# Mutating a minibinder against a Rhodobacterales transglycosylase SLT domain-containing protein

Target sequence: MGRRLAVLSLLALGACGGSSSVSQPKGLRSNGLYPNETPRLRQQINSWARHYDVPPTLVQRVVLRESQHRPGARNGPYYGLMQIAPQTARTMGHRGPASNLLDADTNLRYGVKYLRGAWLVAEGDADAAIGWYSRGYYYEAKRKGLLKVTGLRS

Starting minibinder: GMTVADFLKHAKDAKEDAQETSRAEANGTLSEEELAEEFSDLQFLADFLGGKIKVMADFVTDEELRQMVEAYNAFMKDFTEGLAKFEELKNQ

Structure prediction before any mutation:
């Protein structure tokens, strides 16, 4: 009962990602896409955001900040659209070579999963979620009793 | 991404957690099941932080790498001492 109700409540809250027609994020071109964003990439972002129940606008903010929608971005140990480190991706369930994280779909699969944990820790504060995503949130998740639900405890 | 400073903070927090877990073990303030969960969490951190050093090593200065390894080893020392005592008690 309570677990199903909590999941339904989270889904309802996660569905609050409304149309962008009222408010357009800064940096969009006239076609509604970011400069390096393809229609296919937009579909992939929206699909993974839906899959993990993360606001699509939050995923967009992270992708823009981290790589400017460039799937091949590399900065030190960080790979691809969401600039995820291979050890972080492994914690989220990725197996295989780090170069897989330069594939847009693969990067989003594990990056959005990690962002979901930051989102939960941030309790609906998008600015805080971006900060947690960047710094790591293990001890905040532990303090809030969220280690299992974020995937940081099996 | 995680900066060197972020890593050092996590390693310091992990060391403090390992010390606290060892005190709880010595004082008998946690059950065997609770201790097992704490040591399992610390093992996760050991693997995660060790892996993070491997991926960051080529992208930080030599001094930064020394600091990261030092902090990690300090955590690992306290963690492995506590875990060894826990494993001995389980086998008794």

All structures and effects on binding were computed, not measured by experiment.

## L45E

Per the model, binding after L45E moved sharply downward relative to the starting design. The binder's Leu45, on helix 2, had rested against target Tyr138 and Tyr139, and the mutant could not be placed reliably. Burying a carboxylate against these aromatic rings was probably costly. The starting design was kept.

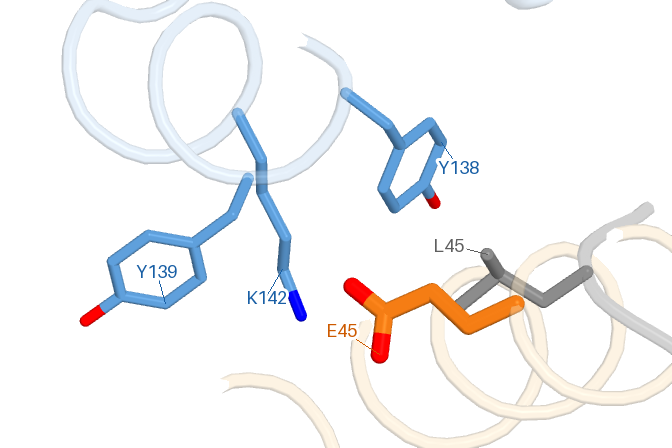
L45E beside target Tyr138, Tyr139 and Lys142, with the old side chain gray, the new one orange and target residues blue. Here and below, any dashes link polar atoms that lie close in one sampled model; a bond that most other predictions lack is treated as absent in the text.

## G1A, K52T and F59I

Taken as a whole, this mutant was predicted to bind about as tightly as the starting design, which was retained. In a shifted pose, binder Ala1 met target Tyr78 and made backbone hydrogen bonds with Ser134, both of which Gly1 had only grazed. Binder position 52 switched its hydrogen bond from target Thr88 to Gln87, while position 59 lost its hold on target Gly76 and Pro77. Gains and losses may have cancelled.

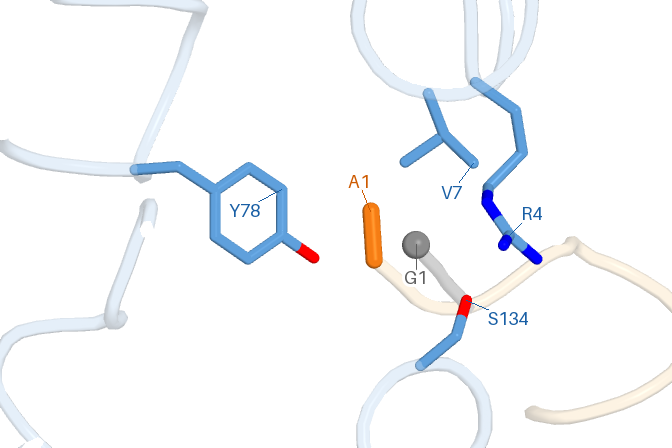
G1A with target Tyr78 and Ser134, the old binder overlaid on the new pose.

## D6Y, D17E and L45F

The predicted verdict on D6Y, D17E and L45F was reduced binding, and they were dropped. The binder's Asp6 had touched target Arg135, its Asp17 had bonded to Tyr139 and Lys142, and its Leu45 had met Tyr138 and Tyr139. All the replacements were larger and may have crowded the interface, but no dependable pose emerged to show this.

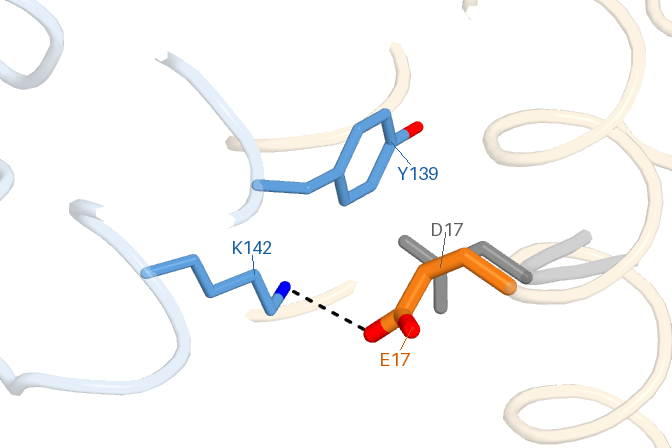
D17E beside target Tyr139 and Lys142.

## D41S, F44Y and K52N

Modelled binding fell after D41S, F44Y and K52N, so the starting design stayed. On helix 2, Asp41 had formed a salt bridge with target Arg153, Phe44 had nestled among target Thr91, Tyr138 and Leu152, and Lys52 had hydrogen-bonded to target Thr88. The mutant's placement was uncertain, and the lost charges could not be separated from the added ring hydroxyl.

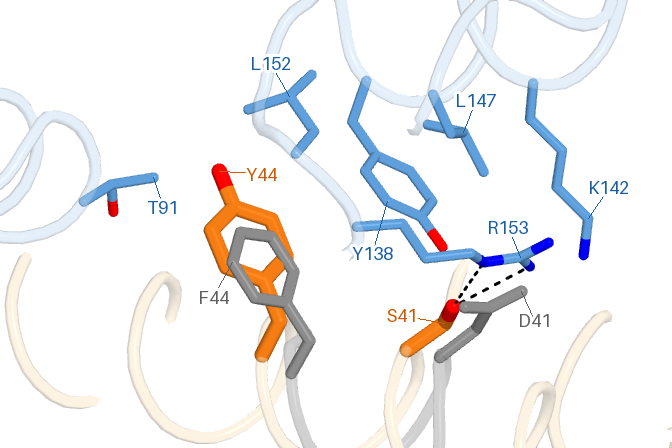
F44Y and D41S near target Thr91, Tyr138, Leu152 and Arg153.

## K52P

Taken alone, K52P was expected to bind far less tightly than the starting design and was discarded. It removed the side chain that had bonded to target Thr88, and no convincing complex formed in the model. Since other mutants gave up that bond without a net penalty, the likelier cause was proline distorting helix 2.

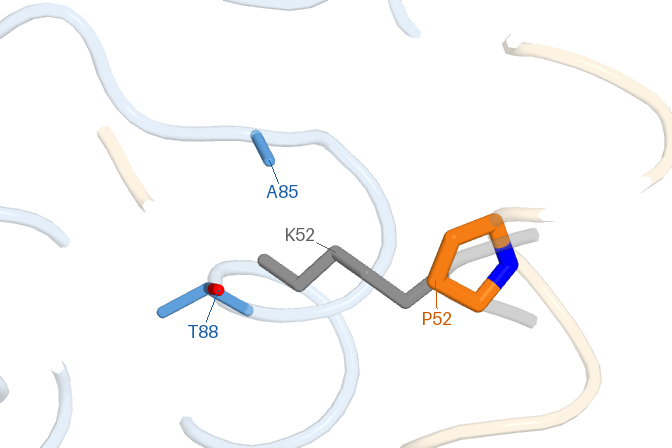
K52P near target Ala85 and Thr88, the mutant overlaid on the earlier pose.

## D17W

The computed verdict on D17W was reduced binding, and it was not kept. Asp17, on helix 1, had lain against target Tyr139, hydrogen-bonded to it and formed a salt bridge with Lys142. Tryptophan is bulky and cannot supply that charge pairing, which may explain why the mutant had no reliable pose.

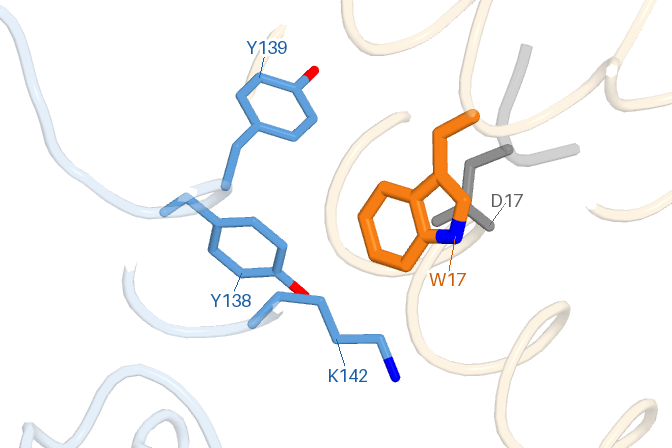
D17W beside target Tyr138, Tyr139 and Lys142.

## G1K

Per the model, binding after G1K moved sharply upward, making this mutant the best design so far. Gly1, in the binder's N-terminal loop, had only brushed target Glu66, Tyr78 and Ser134. Lys1 lay against Tyr78 and Gln83 and used its backbone to hydrogen-bond with Ser134. Ala1 had made similar contacts but missed Gln83, so lysine's reach, and perhaps its positive charge near Glu66, plausibly mattered.

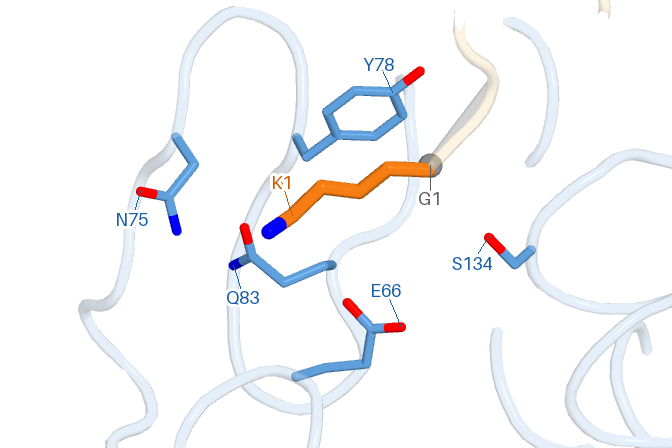
G1K among target Glu66, Tyr78, Gln83 and Ser134.

## K1E, L45P and D47T

Together, these mutations were predicted to bind much less tightly than the best design so far, and were set aside. No trustworthy pose was found. K1E reversed the charge near target Glu66, and L45P put a helix breaker opposite target Tyr138 and Tyr139; either could have been responsible. Binder Asp47 had only skimmed target Gln87.

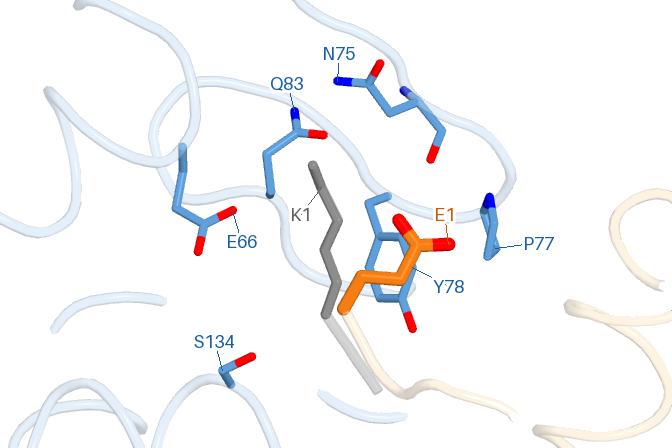
K1E near target Glu66, Tyr78, Gln83 and Ser134, the mutant overlaid on the earlier pose.

## K1Y, D17F and L45M

The predicted verdict on K1Y, D17F and L45M was greatly reduced binding, so none was kept. Rings replaced both the binder lysine beside target Tyr78 and Gln83 and the aspartate paired with target Lys142, while a more flexible chain replaced the leucine facing target Tyr138 and Tyr139. Without a credible pose, the loss could not be assigned.

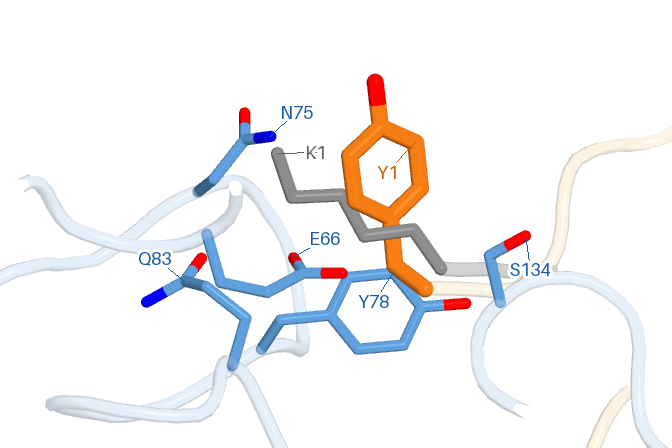
K1Y near target Glu66, Tyr78, Gln83 and Ser134.

## M2F

Modelled binding after M2F moved neither up nor down appreciably, and the G1K design stayed. Binder Met2 had made backbone hydrogen bonds with target Tyr78 and Ser134. Phe2 preserved these and added contact with Tyr78 and Arg135, while binder Lys1 reached target Asn75. The extra contacts brought no clear benefit.

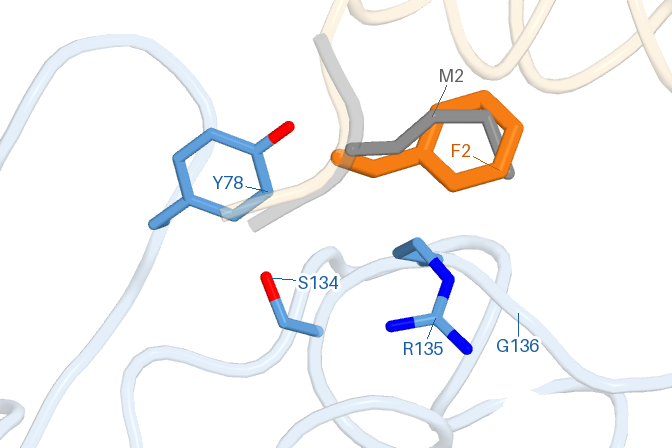
M2F beside target Tyr78, Ser134 and Arg135.

## M2Y

Taken alone, M2Y was expected to bind far less tightly than the best design so far and was dropped. The pose shifted, and binder Tyr2 kept the backbone bond to target Tyr78 but lost the one to Ser134. On helix 1, His10 took up contact with target Tyr139 as Ala14 lost it. Because phenylalanine was tolerated, the added hydroxyl may have been hard to accommodate.

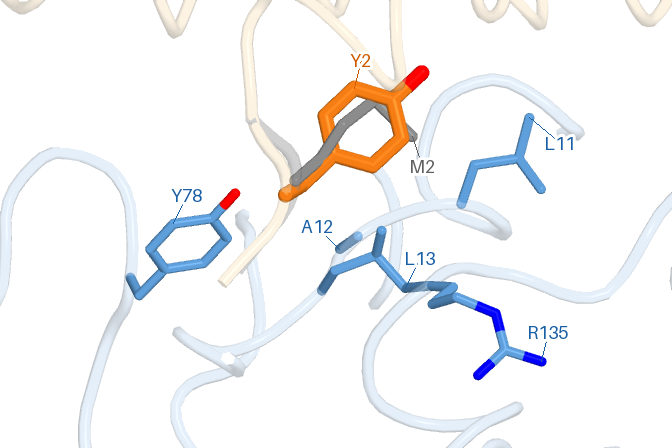
M2Y with target Tyr78 and Arg135, the old binder overlaid on the new pose.

## F59M

The computed verdict on F59M was greatly reduced binding, so Phe59 stayed. This binder loop residue had covered target Gly76 and Pro77, and the mutant could not be positioned with confidence. A flat ring may suit that surface better than a flexible chain, though the earlier mutant containing F59I had shown that the contact could be lost without a net cost.

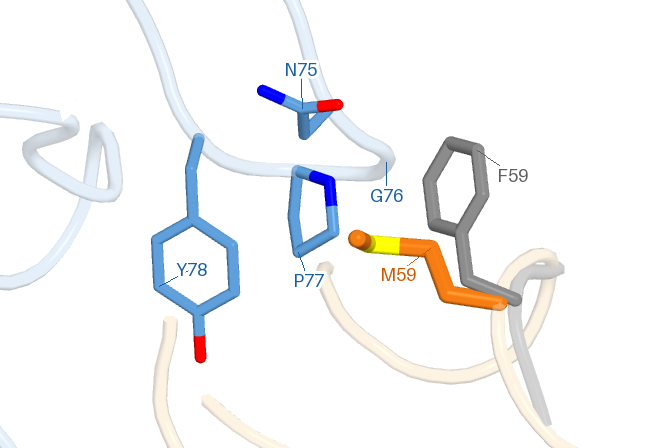
F59M near target Gly76 and Pro77, the mutant overlaid on the earlier pose.

## M2L, D13T and A14V

Per the model, binding dropped steeply after M2L, D13T and A14V, and all were discarded. Binder Met2 had bonded through its backbone to target Tyr78 and Ser134, while Asp13 and Ala14 had touched target Tyr139. Beta-branched threonine and valine could have strained helix 1, but there was no reliable pose to confirm a cause.

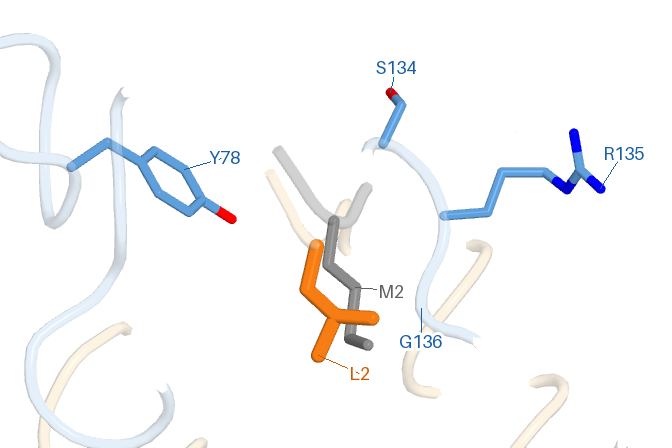
M2L beside target Tyr78, Ser134 and Arg135.

## K1L, M2Q and F59L

This mutant was predicted to bind less tightly than the best design so far and was not kept. In a displaced pose, binder Leu1 touched target Ser134 without reaching Tyr78 or Gln83, and the backbone hydrogen bonds of binder positions 1 and 2 disappeared. Binder Leu59 left target Gly76 and Pro77. New interactions, including a salt bridge from binder Glu38 to target Arg153, apparently did not compensate.

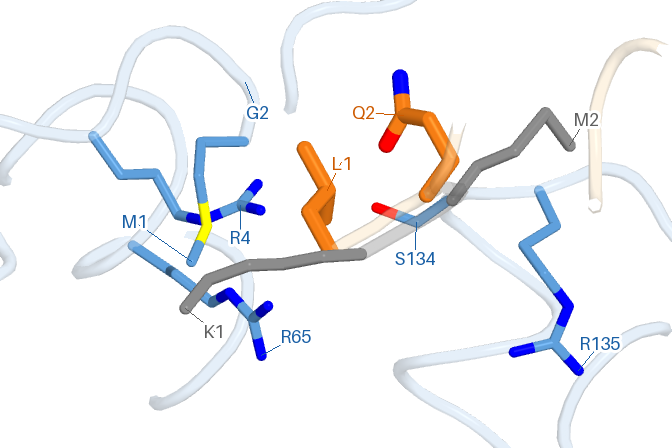
K1L and M2Q with target Ser134 and Arg135, the old binder overlaid on the new pose.

## V55D

The predicted verdict on V55D was greatly improved binding, and it joined G1K in the best design so far. Val55, on helix 2, had touched target Pro77. Asp55 instead met Pro86 and Gln87 and hydrogen-bonded to the Gln87 backbone. These residues begin a target helix, where exposed backbone NH groups often welcome a carboxylate, a plausible source of the gain. Binder Lys52 meanwhile traded its bond to target Thr88 for contact with Gln87.

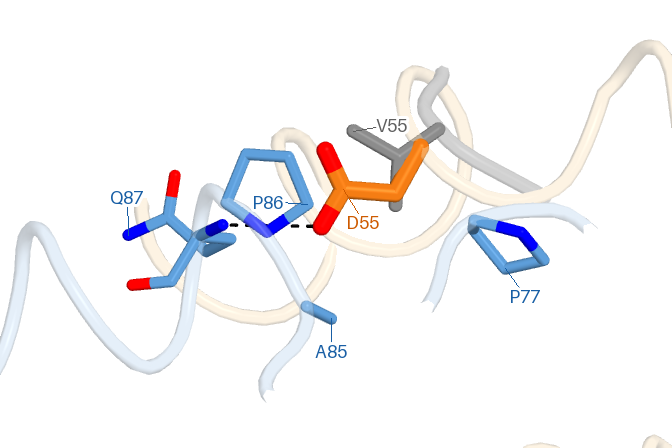
V55D near target Pro77, Pro86 and Gln87.

## M2F, H10L and K52M

Modelled binding moved upward after M2F, H10L and K52M, and all three were carried forward. Binder Phe2 kept the backbone bonds and added contact with target Arg135. Binder His10 had bonded to the Arg135 backbone and touched Gly136, whereas Leu10 leaned on target Tyr139. Binder Met52 retained contact with target Gln87 and added Ala85. Greater nonpolar coverage may have helped. M2F alone had been neutral in an earlier background, but individual contributions here were unresolved.

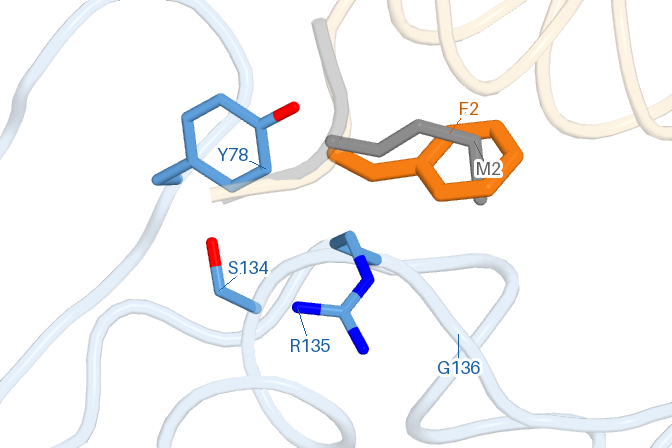
M2F beside target Tyr78, Ser134, Arg135 and Gly136.

## E38Y

Taken alone, E38Y was expected to bind about as tightly as the best design so far, which stayed unchanged. Glu38, on helix 2, had formed a salt bridge with target Lys142, and Tyr38 found no lasting partner. That bridge seemed dispensable, perhaps because binder Asp17 also paired with Lys142.

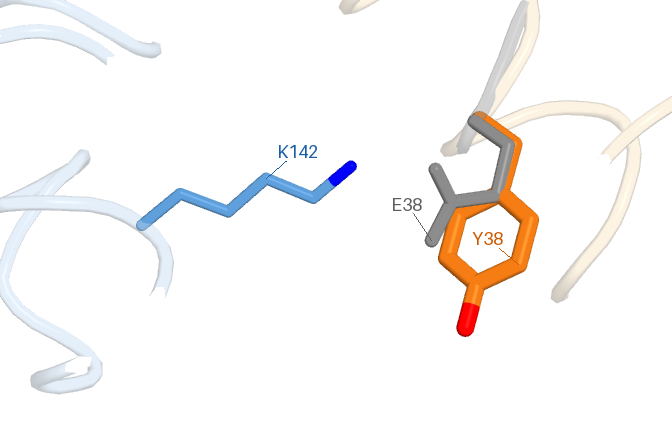
E38Y near target Lys142.

## D17R, F44Y and F48N

The computed verdict on D17R, F44Y and F48N was greatly reduced binding, and they were dropped. Binder Arg17 still touched target Tyr139 but placed a positive charge near Lys142, replacing a salt bridge with likely repulsion. Binder Tyr44 kept target Tyr138 but lost Thr91 and Leu152, and binder Asn48 only grazed target Gln87, where Phe48 had rested. The pose shifted, costing N-terminal hydrogen bonds to target Ser134, although binder Asp41 gained bonds to target Tyr138 and Lys142. No single mutation could be blamed.

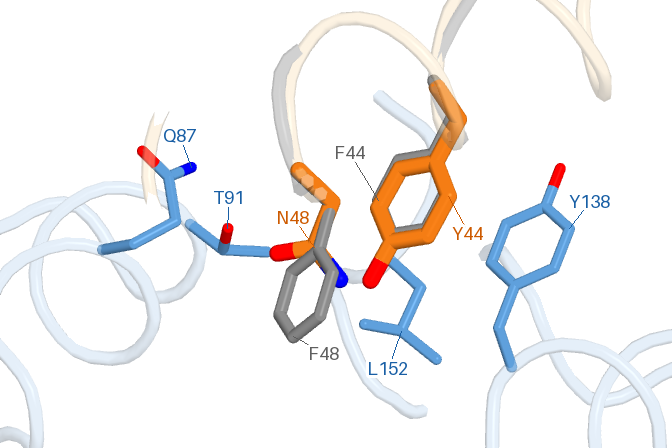
F44Y and F48N with target Gln87, Thr91, Tyr138 and Leu152, the old binder overlaid on the new pose.

## What the predictions favored

The overall best design carried G1K, M2F, H10L, K52M and V55D. It had a confidently modelled interface and was predicted to bind far better than the start.

Final sequence: KFTVADFLKLAKDAKEDAQETSRAEANGTLSEEELAEEFSDLQFLADFLGGMIKDMADFVTDEELRQMVEAYNAFMKDFTEGLAKFEELKNQ

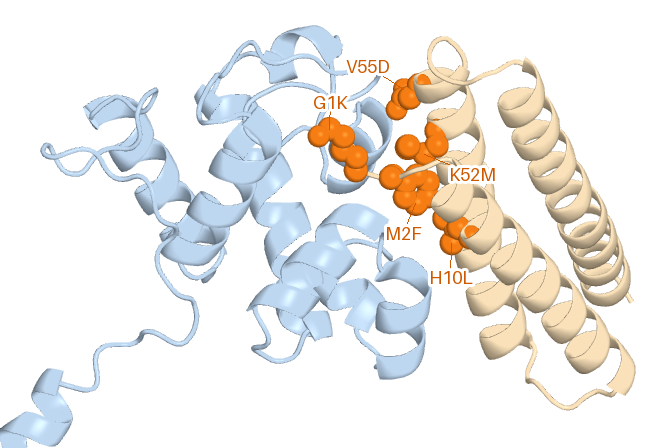
The final complex, with the target pale blue, the binder pale orange and side chains that differ from the start as orange spheres.

The largest predicted gains came from two charged binder residues. Lysine at position 1 lay along target Tyr78 and Gln83 and, in the final model, formed a salt bridge with Glu66. Aspartate at position 55 bonded to the target's Gln87 backbone. Methionine or phenylalanine at binder position 2 preserved the backbone bonds to target Tyr78 and Ser134.

Elsewhere, the predictions favored keeping nonpolar binder side chains: Leu45 against target Tyr138 and Tyr139, Phe44 among Thr91, Tyr138 and Leu152, Phe48 on Gln87, and Phe59 over Gly76 and Pro77. Support for Phe44 and Phe48, as for Leu10 and Met52, came only from combined mutations. Acidic binder residues suited the target's basic patch, with Asp17 facing Lys142 and Glu37 and Asp41 facing Arg153, while the charge at position 38 appeared optional.

The predictions argued against glutamate at binder position 45, proline within helix 2, tyrosine at position 2, methionine at position 59, and trading the small, acidic Asp17 for a bulky side chain.